# Substitutions in a nanobody directed at archaeal SDO1/SBDS

The target was an archaeal ribosome maturation protein SDO1/SBDS C-terminal domain-containing protein.

Target sequence: MIPLSFEPIRIAFRIPAEAYGGAGKLLRKYMDKEEWLSNGDWACIIECPPGYASSLIGKVNGITNKAEIKEL

Starting nanobody, numbered sequentially along the chain: QVQLVESGGGLVQAGGSLRLSCAASRRADSIPETAWFRQAPGKEREFVAKIDIDSGSTTYGDSVKGRFTISRDKGKNTVYLQMDSLKPEDTAVYYCAASVFRDIGTGVSDYFYWGQGTQVTVSS

Co-folded model of the target and the binder:
Amino acid sequence: MIPLSFEPIRIAFRIPAEAYGGAGKLLRKYMDKEEWLSNGDWACIIECPPGYASSLIGKVNGITNKAEIKEL
Amino acid sequence: QVQLVESGGGLVQAGGSLRLSCAASRRADSIPETAWFRQAPGKEREFVAKIDIDSGSTTYGDSVKGRFTISRDKGKNTVYLQMDSLKPEDTAVYYCAASVFRDIGTGVSDYFYWGQGTQVTVSS
Repeated sequence: MIPLSFEPIRIAFRIPAEAYGGAGKLLRKYMDKEEWLSNGDWACIIECPPGYASSLIGKVNGITNKAEIKEL
Repeated sequence: QVQLVESGGGLVQAGGSLRLSCAASRRADSIPETAWFRQAPGKEREFVAKIDIDSGSTTYGDSVKGRFTISRDKGKNTVYLQMDSLKPEDTAVYYCAASVFRDIGTGVSDYFYWGQGTQVTVSS
């Protein structure tokens, strides 16, 4: 399926600290912003082509079942 | 993209009032928590107040509790900071900040989006 727009999409991830090593390596090439939240979670916003989103989300969910994921 | 634009700053006498506004360029449902921070010359940014856009739940810094009120408009695109009983120590650049997640803390690192700031000067 080809979307009406080829503009990148933005996805926010909130990742527990113990999963940062795996999730960070995976997401870094798409990274726009990242922060360590005051509660110790790692959070980032990535920008990627629309066709990549489900693969990246699936891979993060394979690393941890505690991620909060929000398409922006 | 989320863009935040502050307005309403200015010069006011001690004991006076000001109302700051923070307008978001995108729908408020993508930024569930909005906060005000301030930075006086030579100091770090300090948390002032935050609001959950949906519930209206608010949190205040100790130095402003009872004097400042954070609120939102019906459309939830604009957040306000009503500042009463102003003191010279309230003089600062006031920044609007927003997060894409709920239940975040009150630290600078908890917020991804920031406005450019609006100057508030309280003269004695």

All structures and effects on binding were computed from predictions of the interface, not measured.

## Candidate 1

Pro32→Met and Ser109→Asn were predicted to strengthen binding, and this candidate became the baseline. In CDR1, methionine only grazed the target's Lys70, as proline had, while Asn109 in CDR3 kept serine's hydrogen bond to the target's Trp36 backbone.

The gain may have arisen elsewhere. The nanobody's Gln1 and Arg27 settled against target Arg10 and Leu72, respectively, and its Ser30 gained a backbone hydrogen bond with Lys70, although its Tyr113 eased away from target Lys33.

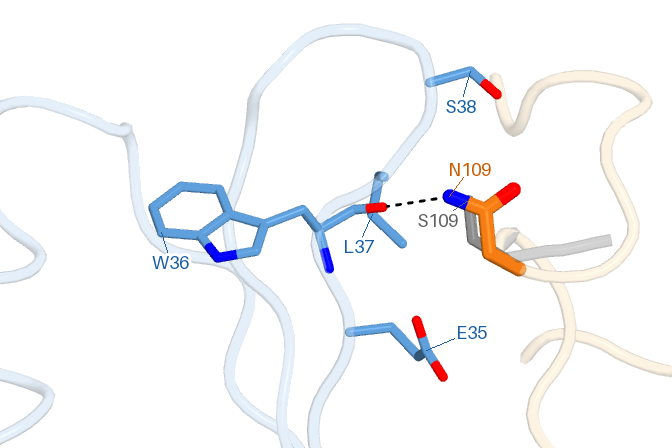
Ser109→Asn near target Trp36 and Leu37, with the old side chain gray, the new one orange and target residues blue. Each close-up shows one of several predicted models, with close polar atoms joined by dashes; the description keeps to bonds found in a majority of the models.

## Candidate 2

The calculation strongly disfavored Ser30→Trp with Phe112→Tyr, and gave no reliable binding pose. Ser30 had bonded with target Lys70, while Phe112 had covered the target strands at Lys33–Glu35 and Ala43–Ile45. Tryptophan's bulk or the cost of burying tyrosine's hydroxyl could have been responsible.

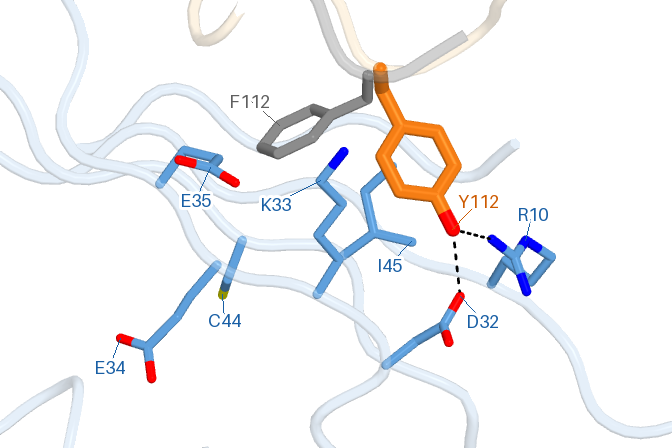
Phe112→Tyr beside target Lys33, Glu35 and Ile45.

## Candidate 3

Ser30→Phe, Asn109→Thr and Phe112→Tyr were predicted to diminish binding sharply. The nanobody could not be placed with confidence, leaving its bonds to target Lys70 and Trp36 in doubt. As in candidate 2, an aromatic residue at position 30 accompanied Tyr112, so their effects could not be separated.

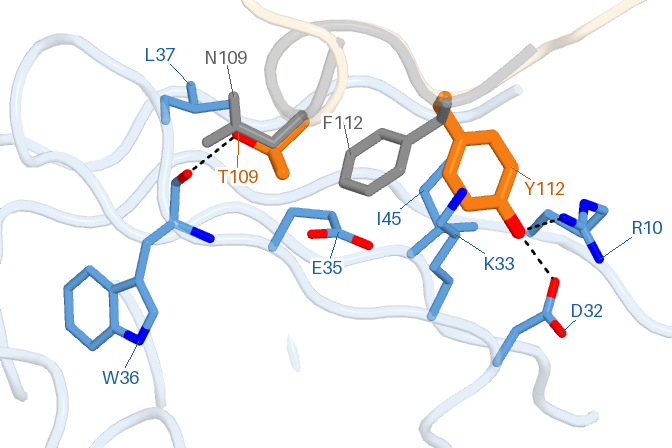
Phe112→Tyr and Asn109→Thr with target Lys33, Trp36 and Ile45.

## Candidate 4

Together, Met32→Ser, Val100→Leu and Asp110→Glu were predicted to weaken binding. Yet Ser32 gained a hydrogen bond to target Lys70, Leu100 kept valine's contacts while reaching target Ile45, and Glu110 preserved the bonds to target Ser38 while touching neighboring Leu37. These added contacts did not explain the loss, and the baseline stood.

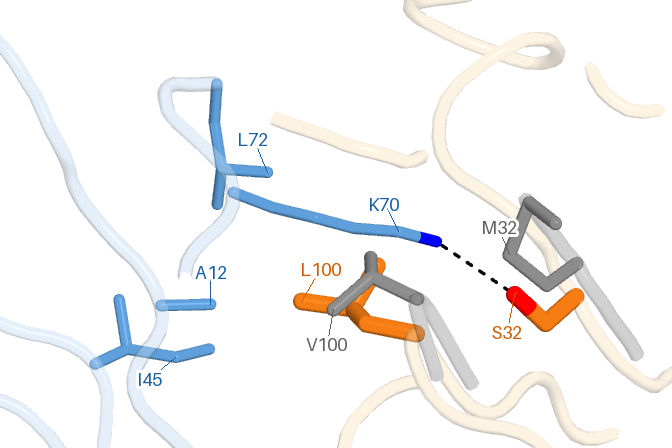
Val100→Leu and Met32→Ser among target Ile45, Lys70 and Leu72.

## Candidate 5

Phe101→Glu, Asp103→Tyr and Asn109→Thr were heavily disfavored by the calculation, and no dependable complex emerged. Phe101 had rested on target Ala12, Phe13, Arg14 and Glu68. Glutamate would replace a broad nonpolar ring with a negative charge near Glu68, a plausible penalty. The other substitutions may have disturbed backbone hydrogen bonds with target Arg14 and Trp36.

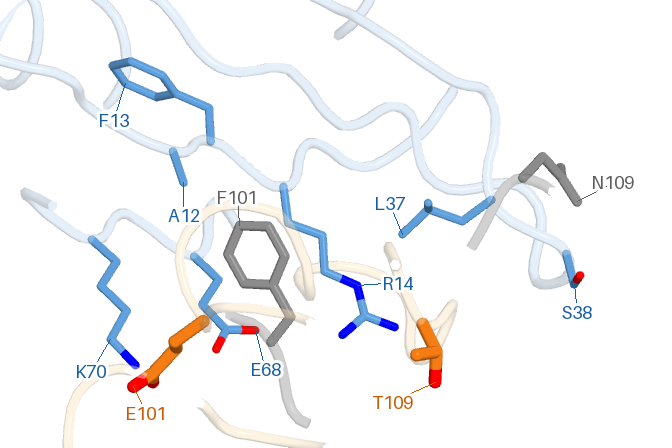
Phe101→Glu and Asn109→Thr laid onto the baseline pose, near target Arg14, Ser38 and Glu68.

## Candidate 6

Predicted binding weakened with Met32→Gly, Asn109→Ser and Phe112→Leu. Gly32 lost a marginal contact with target Lys70, while Ser109 retained the bond to target Trp36. Leu112 made a backbone hydrogen bond with target Lys33 and lay against Glu35 and Ile45, covering less than phenylalanine had. Reduced packing or glycine's flexibility may have contributed.

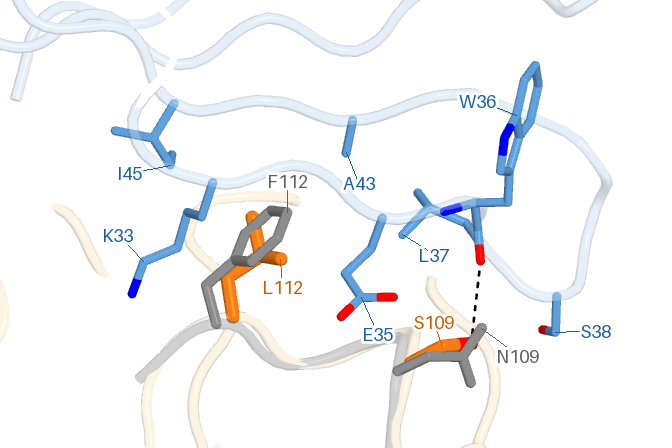
Phe112→Leu and Asn109→Ser alongside target Lys33, Trp36 and Ile45.

## Candidate 7

Pairing Phe101→Gln with Tyr113→Arg was predicted to weaken binding greatly, and the pose became uncertain. Tyr113 had only brushed target Lys33, Ile45 and Leu72. Losing the Phe101 ring from the target's Ala12–Arg14 strand therefore seemed the likelier cause, though arginine also introduced a positive charge near Lys33.

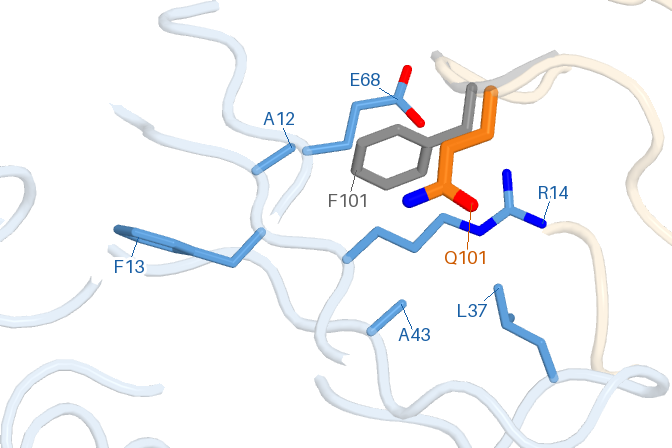
Phe101→Gln overlaid on the baseline pose, with target Ala12, Phe13, Arg14 and Glu68.

## Candidate 8

Arg102→Ser, Tyr111→Phe and Phe112→Leu were favored by the calculation and entered the baseline. Ser102 kept the backbone hydrogen bond with target Arg14, perhaps while relieving repulsion between two arginines. Neither residue at position 111 engaged the target steadily.

Leu112 now retained phenylalanine's packing on target Lys33–Glu35, Ala43 and Ile45, missing only Cys44. Comparison with candidate 6 suggested that leucine could serve here, with the outcome depending on the accompanying substitutions.

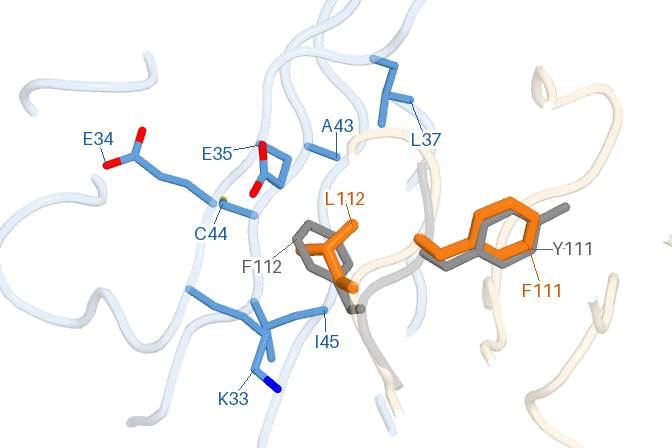
Phe112→Leu and Tyr111→Phe near target Lys33, Glu35, Ala43 and Ile45.

## Candidate 9

Glu33→Ile, Ile53→Leu and Ser57→Asp left predicted binding essentially unchanged and were not adopted. These CDR1 and CDR2 positions made no persistent contact with the target before or after, consistent with their tolerating even changes in charge.

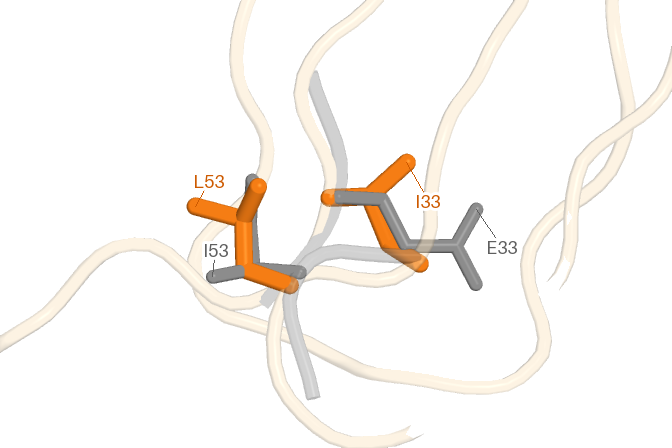
Glu33→Ile and Ile53→Leu, with no target residue near enough to draw.

## Candidate 10

Ser57→Asp, Ser99→Gln and Val108→Ala were predicted to boost binding and were carried forward. Gln99 made a new, glancing contact with target Leu37, while positions 57 and 108 still lacked steady contacts. The nanobody's Arg27 lost its packing against target Leu72. The contacts offered no clear explanation for the gain.

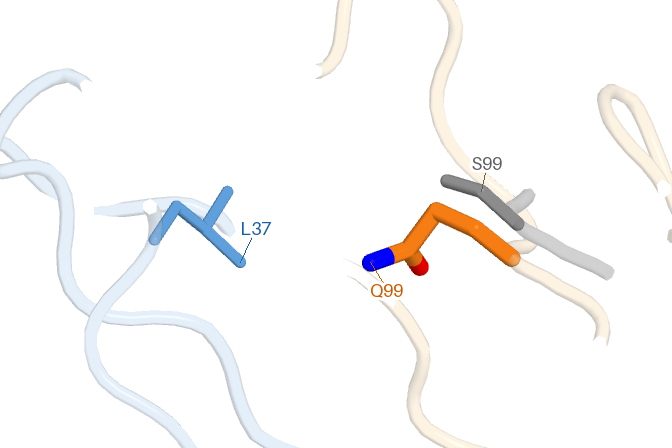
Ser99→Gln beside target Leu37.

## Candidate 11

With Phe101→Val and Leu112→Ala, predicted binding diminished steeply, and no trustworthy pose remained. Both substitutions preserved nonpolar character but removed volume. The shorter side chains probably could not cover the target surfaces around Phe13 and Ile45, respectively.

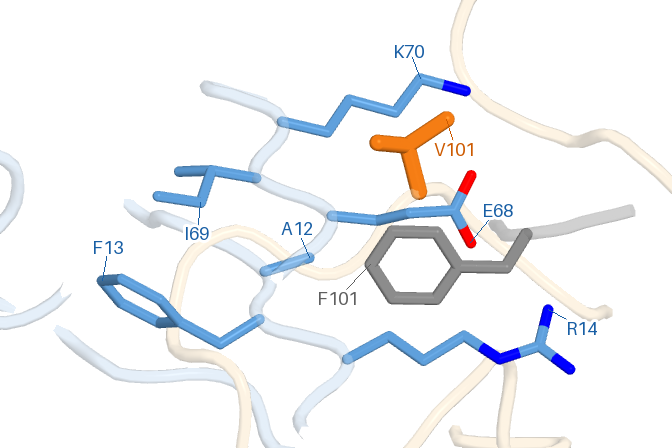
Phe101→Val placed on the baseline pose, by target Phe13, Arg14 and Glu68.

## Candidate 12

Val100→Asp, Ile104→Tyr and Asn109→His were strongly disfavored by the calculation, which left the complex unresolved. Val100 had leaned on target Leu72 and formed a backbone hydrogen bond with Lys70, and a carboxylate would probably suit that nonpolar packing poorly. The new rings might also have crowded target Arg14, which Ile104 had skimmed, or disrupted Asn109's former bond to target Trp36.

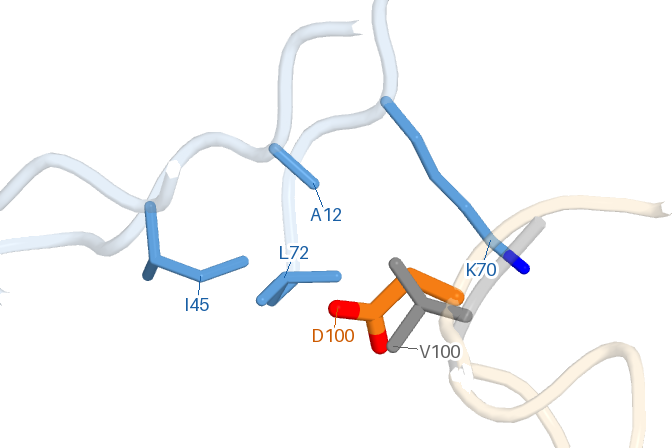
Val100→Asp among target Ala12, Ile45, Lys70 and Leu72.

## Candidate 13

The adjacent substitutions Val100→Tyr and Phe101→Val were predicted to weaken binding severely. The nanobody had no well-defined placement. Moving the aromatic ring one position earlier may have both crowded target Leu72 and uncovered the patch around Phe13.

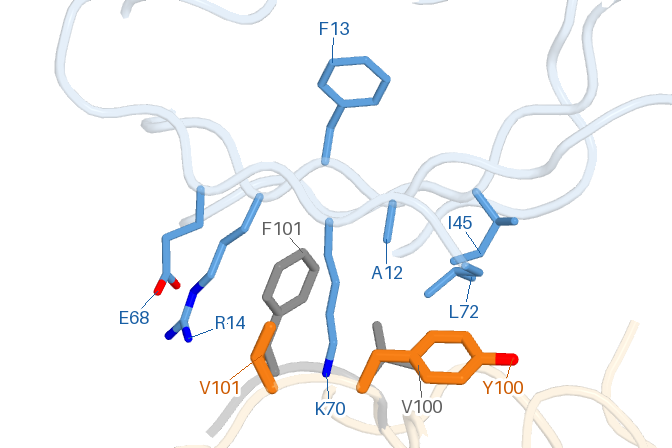
Phe101→Val and Val100→Tyr superimposed on the baseline pose, with target Phe13, Lys70 and Leu72.

## Candidate 14

Combining Ser30→Asp with Phe101→Gln greatly diminished predicted binding and gave no convincing pose. Ser30 had shared a backbone hydrogen bond with target Lys70. Any attraction between aspartate and that lysine apparently failed to offset exchanging the Phe101 ring for a polar amide.

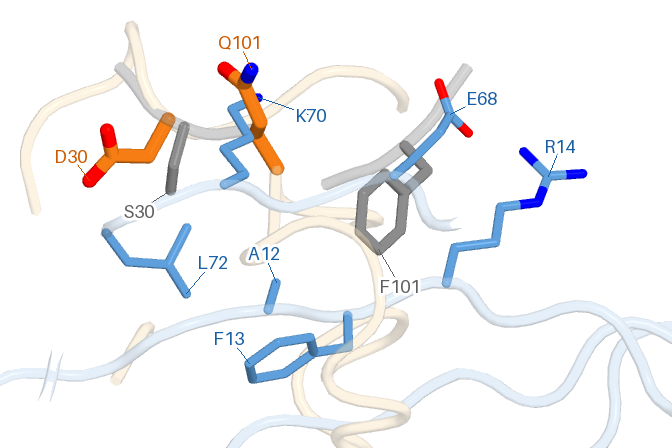
Phe101→Gln and Ser30→Asp laid onto the baseline pose, near target Arg14, Glu68 and Lys70.

## Candidate 15

Phe101→Arg, Leu112→Arg and Tyr113→Arg were predicted to weaken binding drastically, and new contacts could not be reliably assigned. All three original residues had packed against the target. Their replacements would be costly to bury and might have been repelled by target Arg14 and Lys33, despite nearby glutamates.

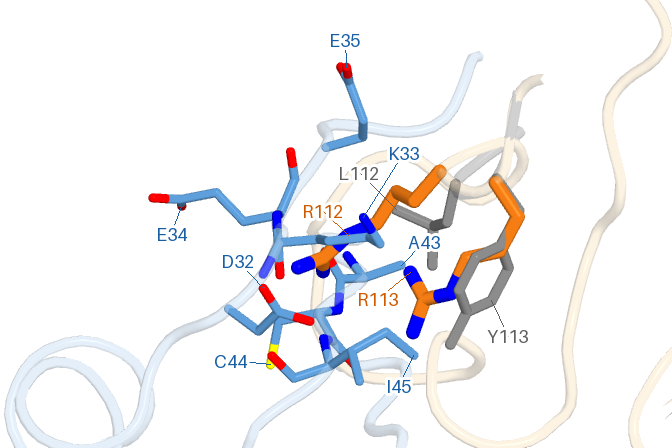
Leu112→Arg and Tyr113→Arg overlaid on the baseline pose, beside target Lys33, Glu35 and Ile45.

## Candidate 16

Phe101→Asp, Ser102→Gln and Phe111→Tyr were sharply disfavored by the calculation, with the binding geometry left uncertain. Phe111 had scarcely met target Glu35, and earlier baselines had accommodated both Tyr111 and a long side chain at position 102. Suspicion therefore fell on Asp101, a short, charged residue replacing a ring near target Glu68.

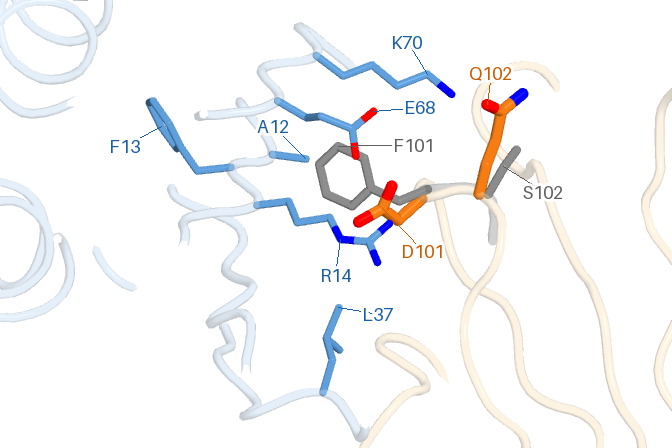
Phe101→Asp and Ser102→Gln placed on the baseline pose, with target Phe13, Arg14 and Glu68.

## Candidate 17

Phe101→Val with Tyr113→Phe was predicted to diminish binding greatly, again without a credible pose. Position 113 kept the ring that had rested on target Lys33 and lost only a hydroxyl. That conservative change pointed to lost Phe101 packing as the likelier cause.

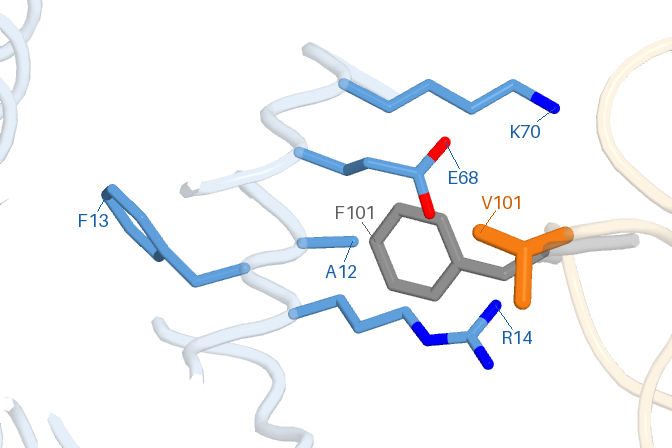
Phe101→Val superimposed on the baseline pose, near target Ala12, Phe13, Arg14 and Glu68.

## The final design and the target's preferences

Candidate 10 was the best overall, with a confidently modelled interface and far stronger predicted binding than the starting nanobody. It carried Pro32→Met, Ser57→Asp, Ser99→Gln, Arg102→Ser, Val108→Ala, Ser109→Asn, Tyr111→Phe and Phe112→Leu.

Final sequence: QVQLVESGGGLVQAGGSLRLSCAASRRADSIMETAWFRQAPGKEREFVAKIDIDSGDTTYGDSVKGRFTISRDKGKNTVYLQMDSLKPEDTAVYYCAAQVFSDIGTGANDFLYWGQGTQVTVSS

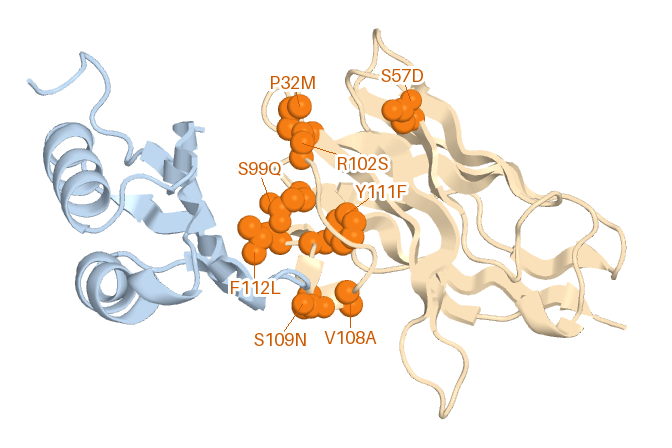
The final complex, with the target pale blue, the nanobody pale orange and side chains that differ from the start as orange spheres.

The predictions favored an interface carried by CDR3, with nonpolar side chains lying across the target's strands: Phe101 on Ala12–Arg14 and Glu68, leucine or phenylalanine at position 112 on Lys33–Glu35 and Ile45, and compact Val100 on nearby Leu72. The nanobody's Tyr113 added ring packing against Lys33.

Hydrogen bonds surrounded this packing. Backbone bonds joined nanobody positions 30 and 100 to target Lys70, and positions 102 and 103 to target Arg14. Small polar residues suited positions 109 and 110, where asparagine and aspartate bonded to target Trp36 and Ser38, while the framework's Gln1 engaged target Arg10.

The predictions argued most consistently for keeping Phe101: every candidate with a smaller, polar or charged replacement fared far worse, although none changed that position alone. Also best avoided, with the same caution about combined substitutions, were aromatic residues at position 30, aspartate or tyrosine at 100, and tyrosine, alanine or arginine at 112. Additional contacts alone did not ensure stronger predicted binding.